Q: What part of the target, a centromere-binding protein ParB C-terminal domain-containing protein from Actinomycetes, does the binder cover?

A: The surface in question is a stretch of helix rich in charged side chains, along with the loop that follows it. All structures here are predicted, and every binding outcome is inferred from them rather than measured.

Q: The binder is an antibody Fv with a heavy chain (HC) and a light chain (LC), each numbered sequentially.

The target is: MISRTFRFQEALIRRAETAVLRTAGLDGGHVSMTALLNTALERELARLEDELNAGEPFPANRGEFRRGRPIGS

The starting design is: VH: EVQLVESGGGLVQPGGSLRLSCAASGFTLYGTYIHWVRQAPGKGLEWVASINTGSGGTYYADSVKGRFTISADTSKNTAYLQMNSLRAEDTAVYYCARSESGYYMDYWGQGTLVTVSS VL: DIQMTQSPSSLSASVGDRVTITCRASQSIDDHLAWYQQKPGKAPKLLIYSADNLQSGVPSRFSGSRSGTDFTLTISSLQPEDFATYYCQQAKIIPLTFGQGTKVEIK

Co-folded model of the target and the binder:
């Protein structure tokens, strides 16, 4: 696990918090915000790989930047 | 031997529905892509829909989005195309095809004809 | 969307001729291009994948090449069984798109 800081739309992240609280004990639910966010990221990456990358996995980023900013800012 | 067999084509009136099946044998459907590609009489090939049978991701041509649904039942080794609100321009031979990694369609079925006519 | 422009739309050639068919992508697709052969009344058959890789079971007289966004299918010595329509397909970005086809007729 690695820590990264991102900004979220407030309404979106508050809905995600409620989803964790209400689904933690259910099949297909998430026990934490970390679990929810990792699963959501995995699903969106799979979509991007299929739609824009010929169904191929993106390689891991080895520290590349765009215009001097870290990816994810 | 890898085989794909389409079924479910036929004559239907505009606004009607049909469900096409693509039965696979000689390989496991899970973890592949299944594609539907259609060909109107005397015309070229047109991609319609794809499913990533591993992730469950589904993708559609704009011309069919909201009307067609691709699905797969990996326990039956079969993919489906549910076609609703059919129009005359949907008239075509419908092929299902496989790809394993990427979108190179290495095996195709023989096709099933769908005719939409009033 | 990526448009695939294929040329010519048809051609006639004699047995033994070298035949070339071209396909241009409207934007970069790297090597993500396939060529298919379709005979009347039959499903398409994959010939070439990743621009220049010959599919198993396809005769070696077929070859593919790429220059930028221009792709070429070559049949080095045309045979009677090569009478068919040929399609290119980009395999990089959804929606997947095909060229309009090239009908090859044997004189």
């Amino acid at each position: 696990m690695i820590s990264r800081t991102f900004r979220f739309q407030e309404a979106l992240i508050r809905r995600a918090e409620t989803a964790v609280l209400r689904t933690a004990g259910l099949d297909g639910g998430h026990v934490s915000m970390t679990a929810l966010l990792n699963t959501a990221l995995e699903r969106e990456l799979a979509r991007l790989e299929d739609e824009l990358n010929a169904g191929e996995p993106f390689p891991a980023n080895r520290g590349e930047f765009r215009r001097g900013r870290p990816i994810g800012s | 031997e890898v085989q794909l067999v389409e079924s479910g084509g036929g004559l239907v009136q505009p606004g009607g529905s049909l469900r096409l099946s693509c039965a696979a044998s000689g390989f496991t459907l899970y973890g592949t892509y299944i594609h539907w590609v259609r060909q109107a009489p005397g015309k070229g090939l047109e991609w319609v829909a794809s499913i990533n049978t591993g992730s469950g991701g589904t993708y559609y041509a704009d011309s069919v989005k909201g009307r067609f649904t691709i699905s797969a039942d990996t326990s039956k080794n079969t993919a489906y195309l549910q076609m609703n609100s059919l129009r005359a321009e949907d008239t075509a031979v419908y092929y299902c095809a496989r790809s394993e990694s990427g979108y190179y369609m290495d095996y195709w079925g023989q096709g099933t004809l769908v005719t939409v006519s009033s | 969307d990526i448009q695939m422009t294929q040329s010519p739309s048809s051609l006639s050639a004699s047995v033994g001729d070298r035949v070339t068919i071209t396909c241009r992508a409207s934007q970069s697709i790297d090597d993500h291009l396939a060529w298919y052969q379709q005979k009347p009344g039959k499903a398409p058959k994959l010939l070439i994948y990743s621009a220049d890789n010959l599919q198993s079971g396809v005769p070696s007289r077929f070859s593919g090449s790429r220059s930028g966004t221009d792709f070429t299918l070559t049949i080095s010595s045309l045979q009677p069984e090569d009478f068919a329509t040929y399609y290119c397909q980009q395999a990089k970005i959804i929606p997947l798109t095909f060229g309009q086809g090239t009908k090859v007729e044997i004189k």

What happens with N to Y at position 52 and Y to A at position 103, both on HC?

A: These sit in CDR-H2 and CDR-H3. The starting design is the baseline, the best so far, and has no reliable placement on the target, so neither residue has known partners. Predicted binding is weaker with the pair. The variant is also unplaced, and neither swap can be singled out.

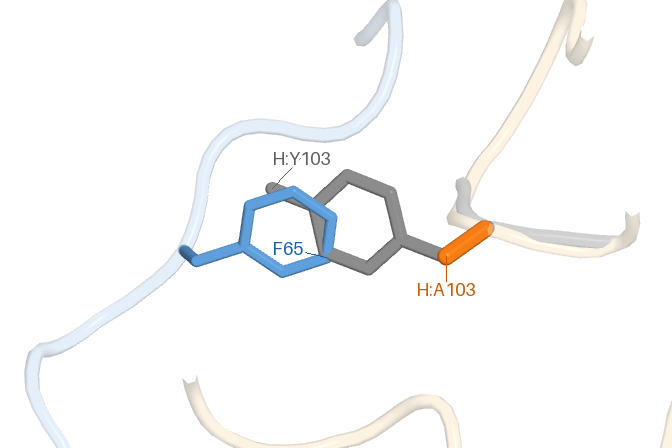
HC Y to A at position 103 near target F65, with the old binder overlaid on the new pose and, as in all close-ups, the old side chain gray, the new orange and target residues blue. Dashes in these pictures mark polar contacts in a single prediction; the discussion ignores those that don't recur across predictions.

Q: What about I to N at position 94 of LC?

A: This CDR-L3 isoleucine has no assignable contacts. Predicted binding is about the same with the polar replacement, and the docking remains uncertain.

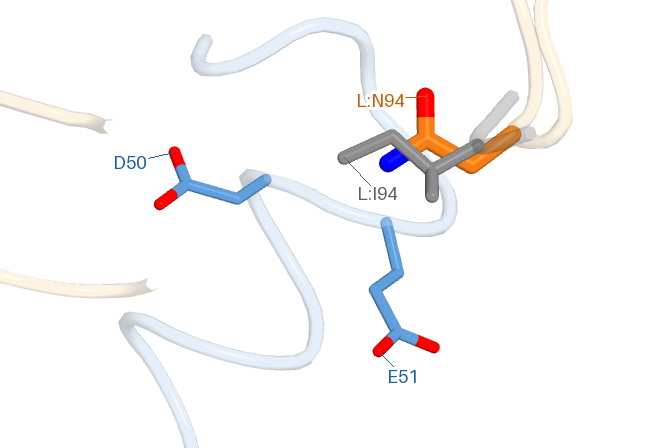
LC I to N at position 94, with target D50 and E51.

Q: And S to N at position 55 with Y to W at position 59, on HC?

A: Both lie in CDR-H2, with partners unknown. Together the swaps are expected to hurt. Both add bulk, but no dependable pose shows whether that matters.

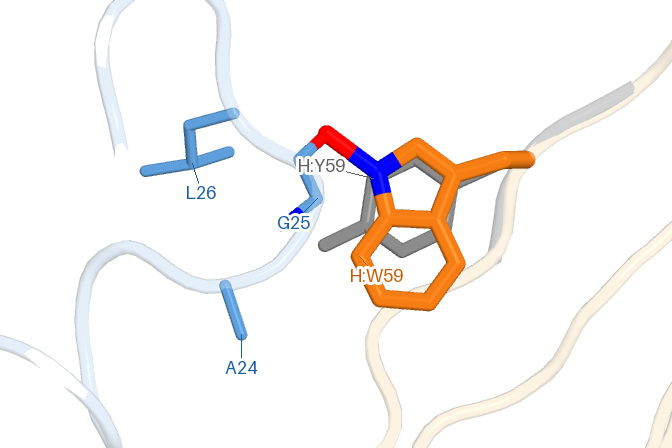
HC Y to W at position 59, overlaid on the new pose, with target A24, G25 and L26.

Q: How does Y to R at position 103 of HC fare?

A: The tyrosine's contacts are still undefined. Predicted binding weakens, and the variant finds no settled position. Both variants lacking a ring here do worse, which may hint that the ring is useful.

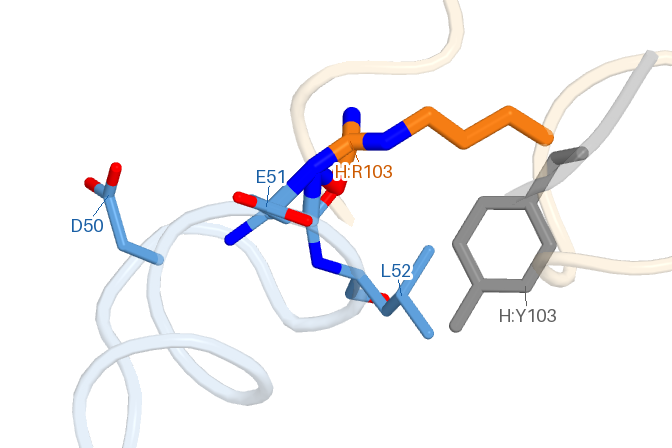
HC Y to R at position 103, overlaid on the new pose, with target D50, E51 and L52.

Q: What does K to V at position 92 of LC do?

A: This CDR-L3 lysine has no established partner. The swap is expected to hurt. It removes a positive charge, but the placement is too uncertain to explain the result.

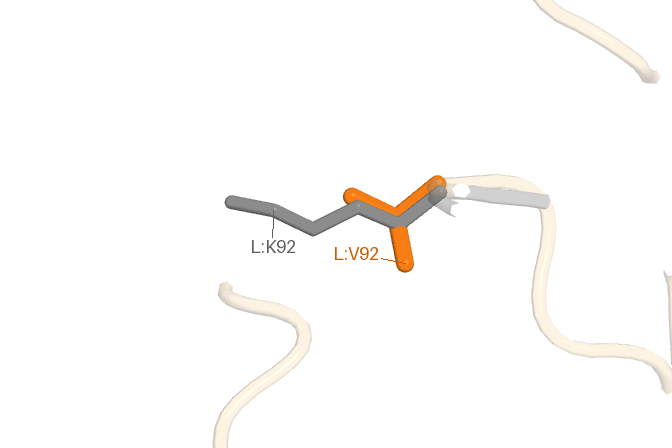
LC K to V at position 92, overlaid on the new pose, with no target residue close enough to draw.

Q: And A to F at position 91 of LC?

A: The alanine, also in CDR-L3, has no known contacts. Phenylalanine gives weaker predicted binding, again without a trustworthy structure to say why.

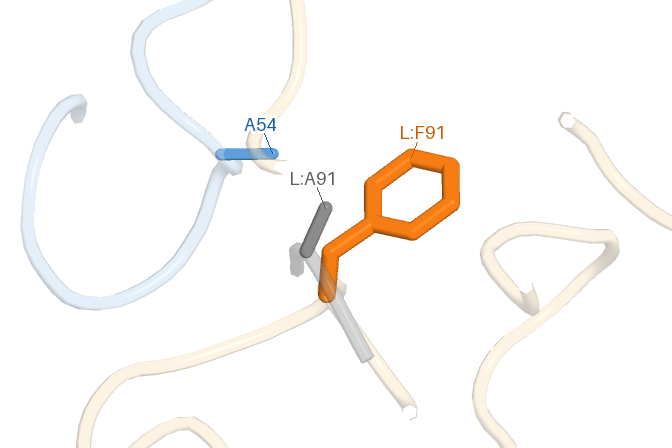
LC A to F at position 91, with target A54.

Q: What about Y to R at position 33 of HC?

A: This tyrosine is in CDR-H1, its partners likewise unknown. Predicted binding is stronger, and the variant becomes the baseline. There is now a defined pose, in which HC R33 forms a salt bridge with target D50, rests against target G55 and hydrogen bonds to its backbone. Arginine's long, positive side chain can engage an acid and a backbone oxygen at once, which probably anchors the binder where helix meets loop.

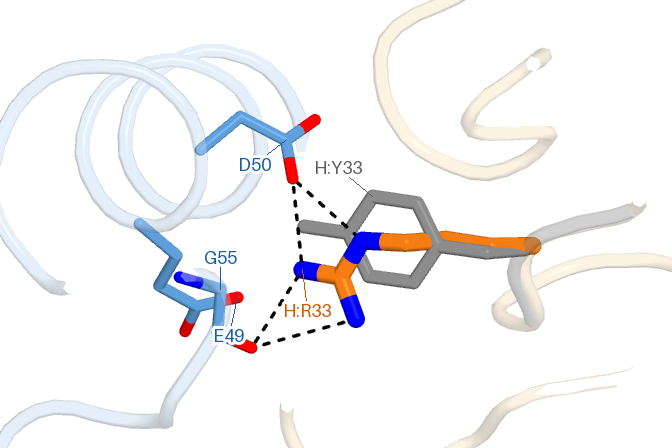
HC Y to R at position 33, overlaid on the new pose, with target E49, D50 and G55.

Q: How about G to I at position 54 of HC?

A: This CDR-H2 glycine only grazes target R43 and A46. The swap is expected to help, and it joins HC R33 in the baseline. The isoleucine packs against target E42 and A46. Elsewhere HC Y30 gains a hydrogen bond to target E42, while HC Y59 loses one to target D50. A small alanine on a helix leaves room above it, and the branched nonpolar side chain plausibly fills that space.

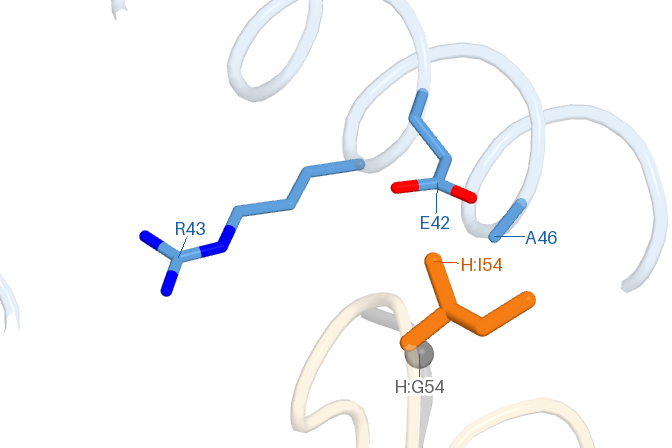
HC G to I at position 54, with target E42, R43 and A46.

Q: What does G to R at position 57 of HC do?

A: The glycine, in CDR-H2, makes no consistent contact. Predicted binding hardly changes, so the baseline stays. The arginine forms a salt bridge with target E51 but also lies against the positive target R47, so attraction and repulsion may cancel.

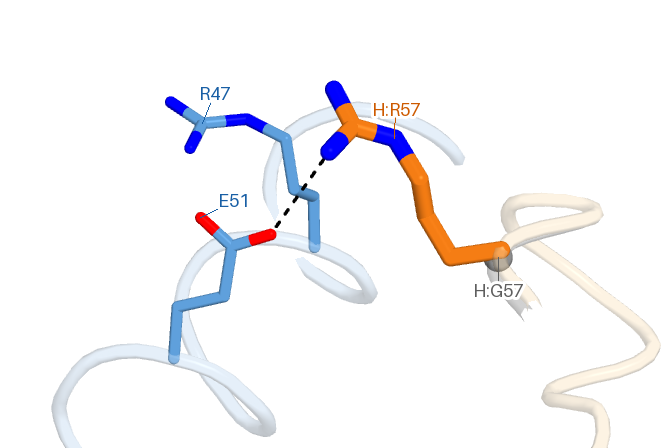
HC G to R at position 57, with target R47 and E51.

Q: And G to L at position 102 of HC?

A: This CDR-H3 glycine hydrogen bonds to target G55, backbone to backbone. Predicted binding is much weaker. Leucine packs on target G55 and E56, but the backbone bond goes, HC R33 stops packing on target G55, and LC H32 leaves target A54. New contacts of HC Y59 with target E51 and LC K92 with target A54 do not compensate. The bulk probably disrupts a close fit against the loop.

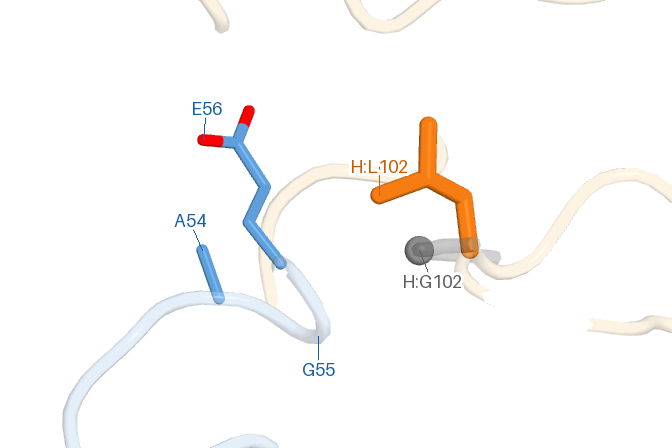
HC G to L at position 102, with target A54, G55 and E56.

Q: What if G to R at position 57 comes with Y to F at position 103, both on HC?

A: The glycine has no steady partner, while the tyrosine hydrogen bonds to the side chain and backbone of target D50 and packs on target A54 and G55. This pair is expected to help, and both swaps enter the baseline.

HC R57 again meets target E51 and R47. HC F103 gives up the hydrogen bonds and packs on target D50, A54 and G55. HC R33 adds packing on target D50, and HC Y59 shifts its packing from target D50 to E51. Since the arginine alone changes little, the phenylalanine seems to tip the balance, though it may need the arginine to do so. Perhaps the ring is what counts, and dropping the hydroxyl eases crowding around target D50.

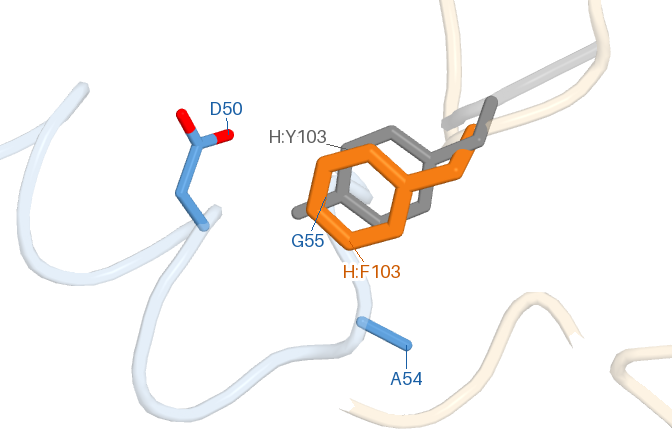
HC Y to F at position 103, with target D50, A54 and G55.

Q: How does S to T at position 101 of HC fare?

A: This CDR-H3 serine hydrogen bonds to target E56. Predicted binding stays about level, and the swap is not kept. Threonine only brushes target G55 and E56, suggesting that the lost bond contributes little.

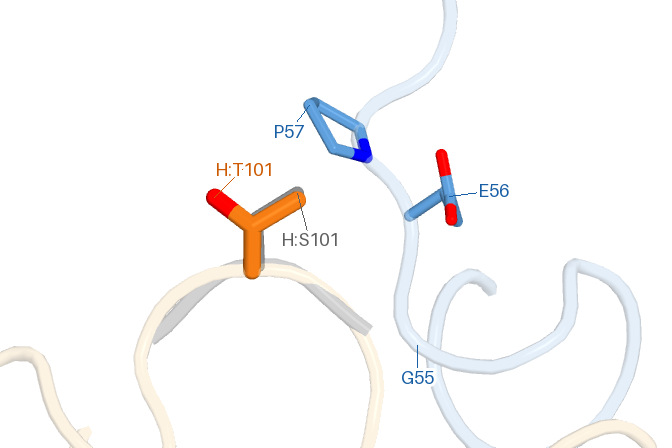
HC S to T at position 101, with target G55, E56 and P57.

Q: What about I to D at position 54 of HC?

A: The isoleucine sits against target E42 and A46. This swap is expected to hurt badly. Aspartate holds no steady contact, and HC Y30 loses its hydrogen bond to target E42. The likely cause is lost nonpolar packing, compounded by a negative charge near that glutamate.

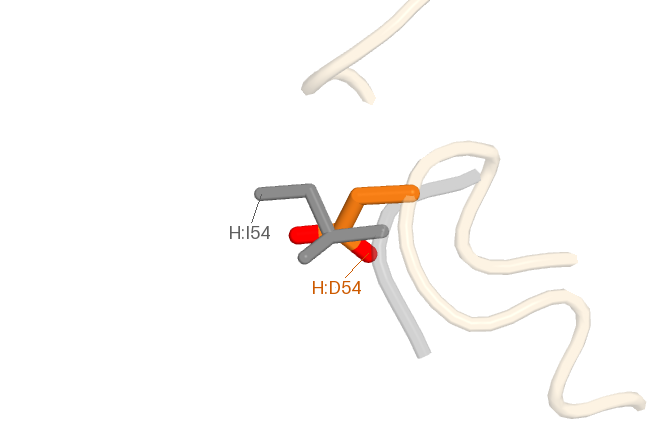
HC I to D at position 54, overlaid on the new pose, with no target residue close enough to draw.

Q: And S to Y at position 55 of HC?

A: The serine packs on target A46 and R47 and has a backbone hydrogen bond with target R43. Predicted binding becomes far weaker. Tyrosine touches all of these and target D50, to which it hydrogen bonds, and HC I54 gains contact with target R43. But the backbone bond disappears, HC N52 loses its packing on target D50, and HC R57 loses its packing on target R47. The ring seems to gain contacts by displacing its neighbours.

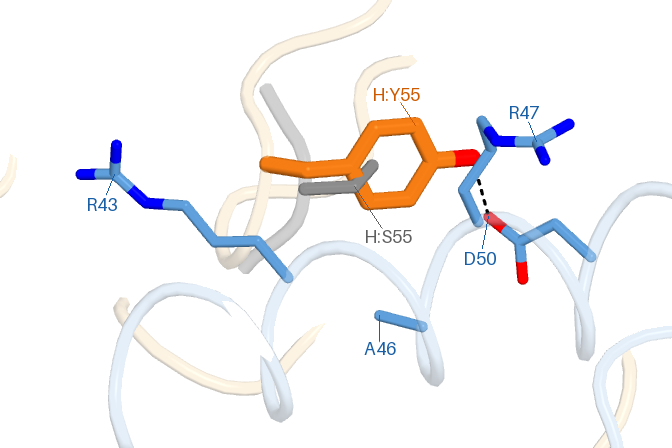
HC S to Y at position 55, with target R43, A46, R47 and D50.

Q: What does S to A at position 101 of HC do?

A: The baseline serine bonds to target E56 through a hydrogen bond. The swap is expected to make little difference and is left out. Alanine just skims target G55, E56 and P57. As with threonine, the bond appears dispensable, perhaps because water serves the glutamate equally well.

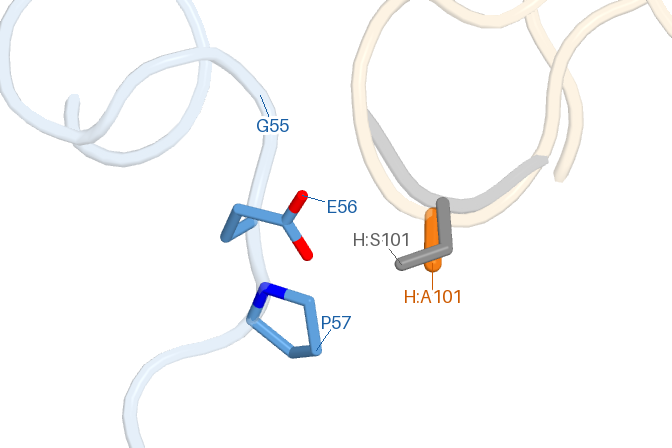
HC S to A at position 101, with target G55, E56 and P57.

Q: How about I to A at position 54 of HC?

A: Again the isoleucine starts against target E42 and A46. With alanine, predicted binding is weaker. It scarcely reaches target R43 and A46, much like the original glycine. Side chain reach seems to matter, and the larger loss with aspartate suggests an added penalty for negative charge.

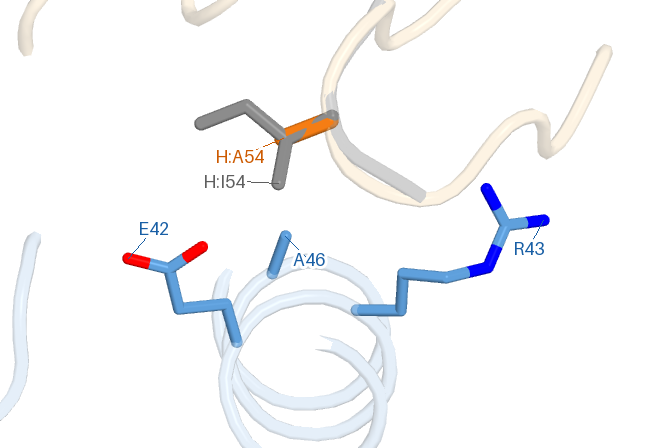
HC I to A at position 54, with target E42, R43 and A46.

Q: And N to L at position 52 with Y to D at position 104, on HC?

A: The asparagine packs on target D50 and hydrogen bonds to it, while the CDR-H3 tyrosine lightly touches target E56. The pair is expected to hurt greatly. The binder moves to a different pose, with HC L52 grazing target A24 and HC D104 lacking a steady partner. Losing the bond to target D50 or bringing an acid near target E56 could be responsible, but the two cannot be separated.

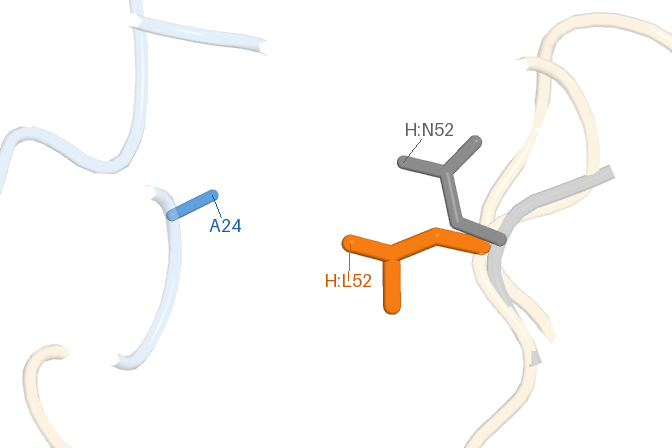
HC N to L at position 52, overlaid on the new pose, with target A24.

Q: What about G to A at position 102 of HC?

A: The glycine has its backbone bond with target G55. Predicted binding is essentially unchanged, so the baseline stands. Alanine packs on target G55, while the backbone bond and the packing of HC R33 on that residue are lost. Leucine shares those losses, so its large penalty more likely comes from its size.

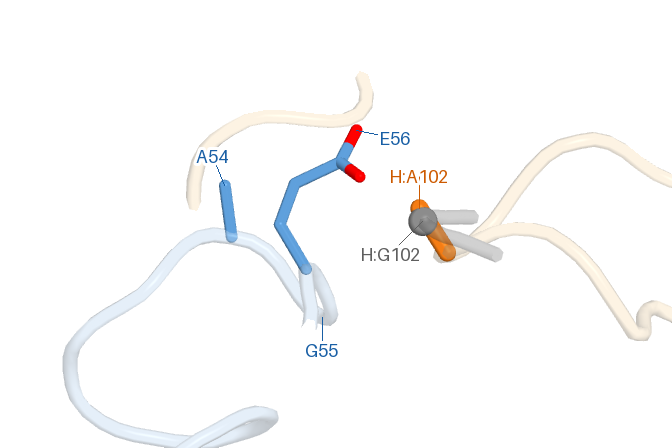
HC G to A at position 102, with target A54, G55 and E56.

Q: Which design is best overall?

A: It is the one with four HC swaps: Y to R at position 33, G to I at position 54, G to R at position 57 and Y to F at position 103. Its predicted binding is far stronger than the starting design's, though the modelled interface is only moderately certain.

Its sequence is: VH: EVQLVESGGGLVQPGGSLRLSCAASGFTLYGTRIHWVRQAPGKGLEWVASINTISGRTYYADSVKGRFTISADTSKNTAYLQMNSLRAEDTAVYYCARSESGFYMDYWGQGTLVTVSS VL: DIQMTQSPSSLSASVGDRVTITCRASQSIDDHLAWYQQKPGKAPKLLIYSADNLQSGVPSRFSGSRSGTDFTLTISSLQPEDFATYYCQQAKIIPLTFGQGTKVEIK

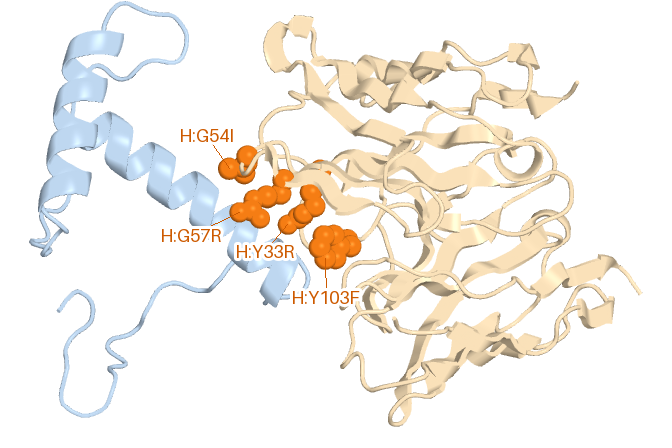
The final complex, with the target pale blue, the binder pale orange and side chains that differ from the start as orange spheres.

Q: What does this target want from a binder?

A: The predictions favor an interface centred on target D50 and G55, with arginine at HC 33 engaging both, asparagine at HC 52 bonding to the acid, and phenylalanine at HC 103 lying across helix and loop. Along the helix they favor a sizeable nonpolar side chain at HC 54 over target E42 and A46, and a small one at HC 55. HC Y30 bonds to target E42, HC Y59 and R57 meet target E51, and LC H32 rests on target A54. HC 101 tolerates serine, threonine or alanine, and HC 102 glycine or alanine.

They argue against bulk at HC 55 or 102, an acid or a very short side chain at HC 54, and, less certainly, losing the ring at HC 103.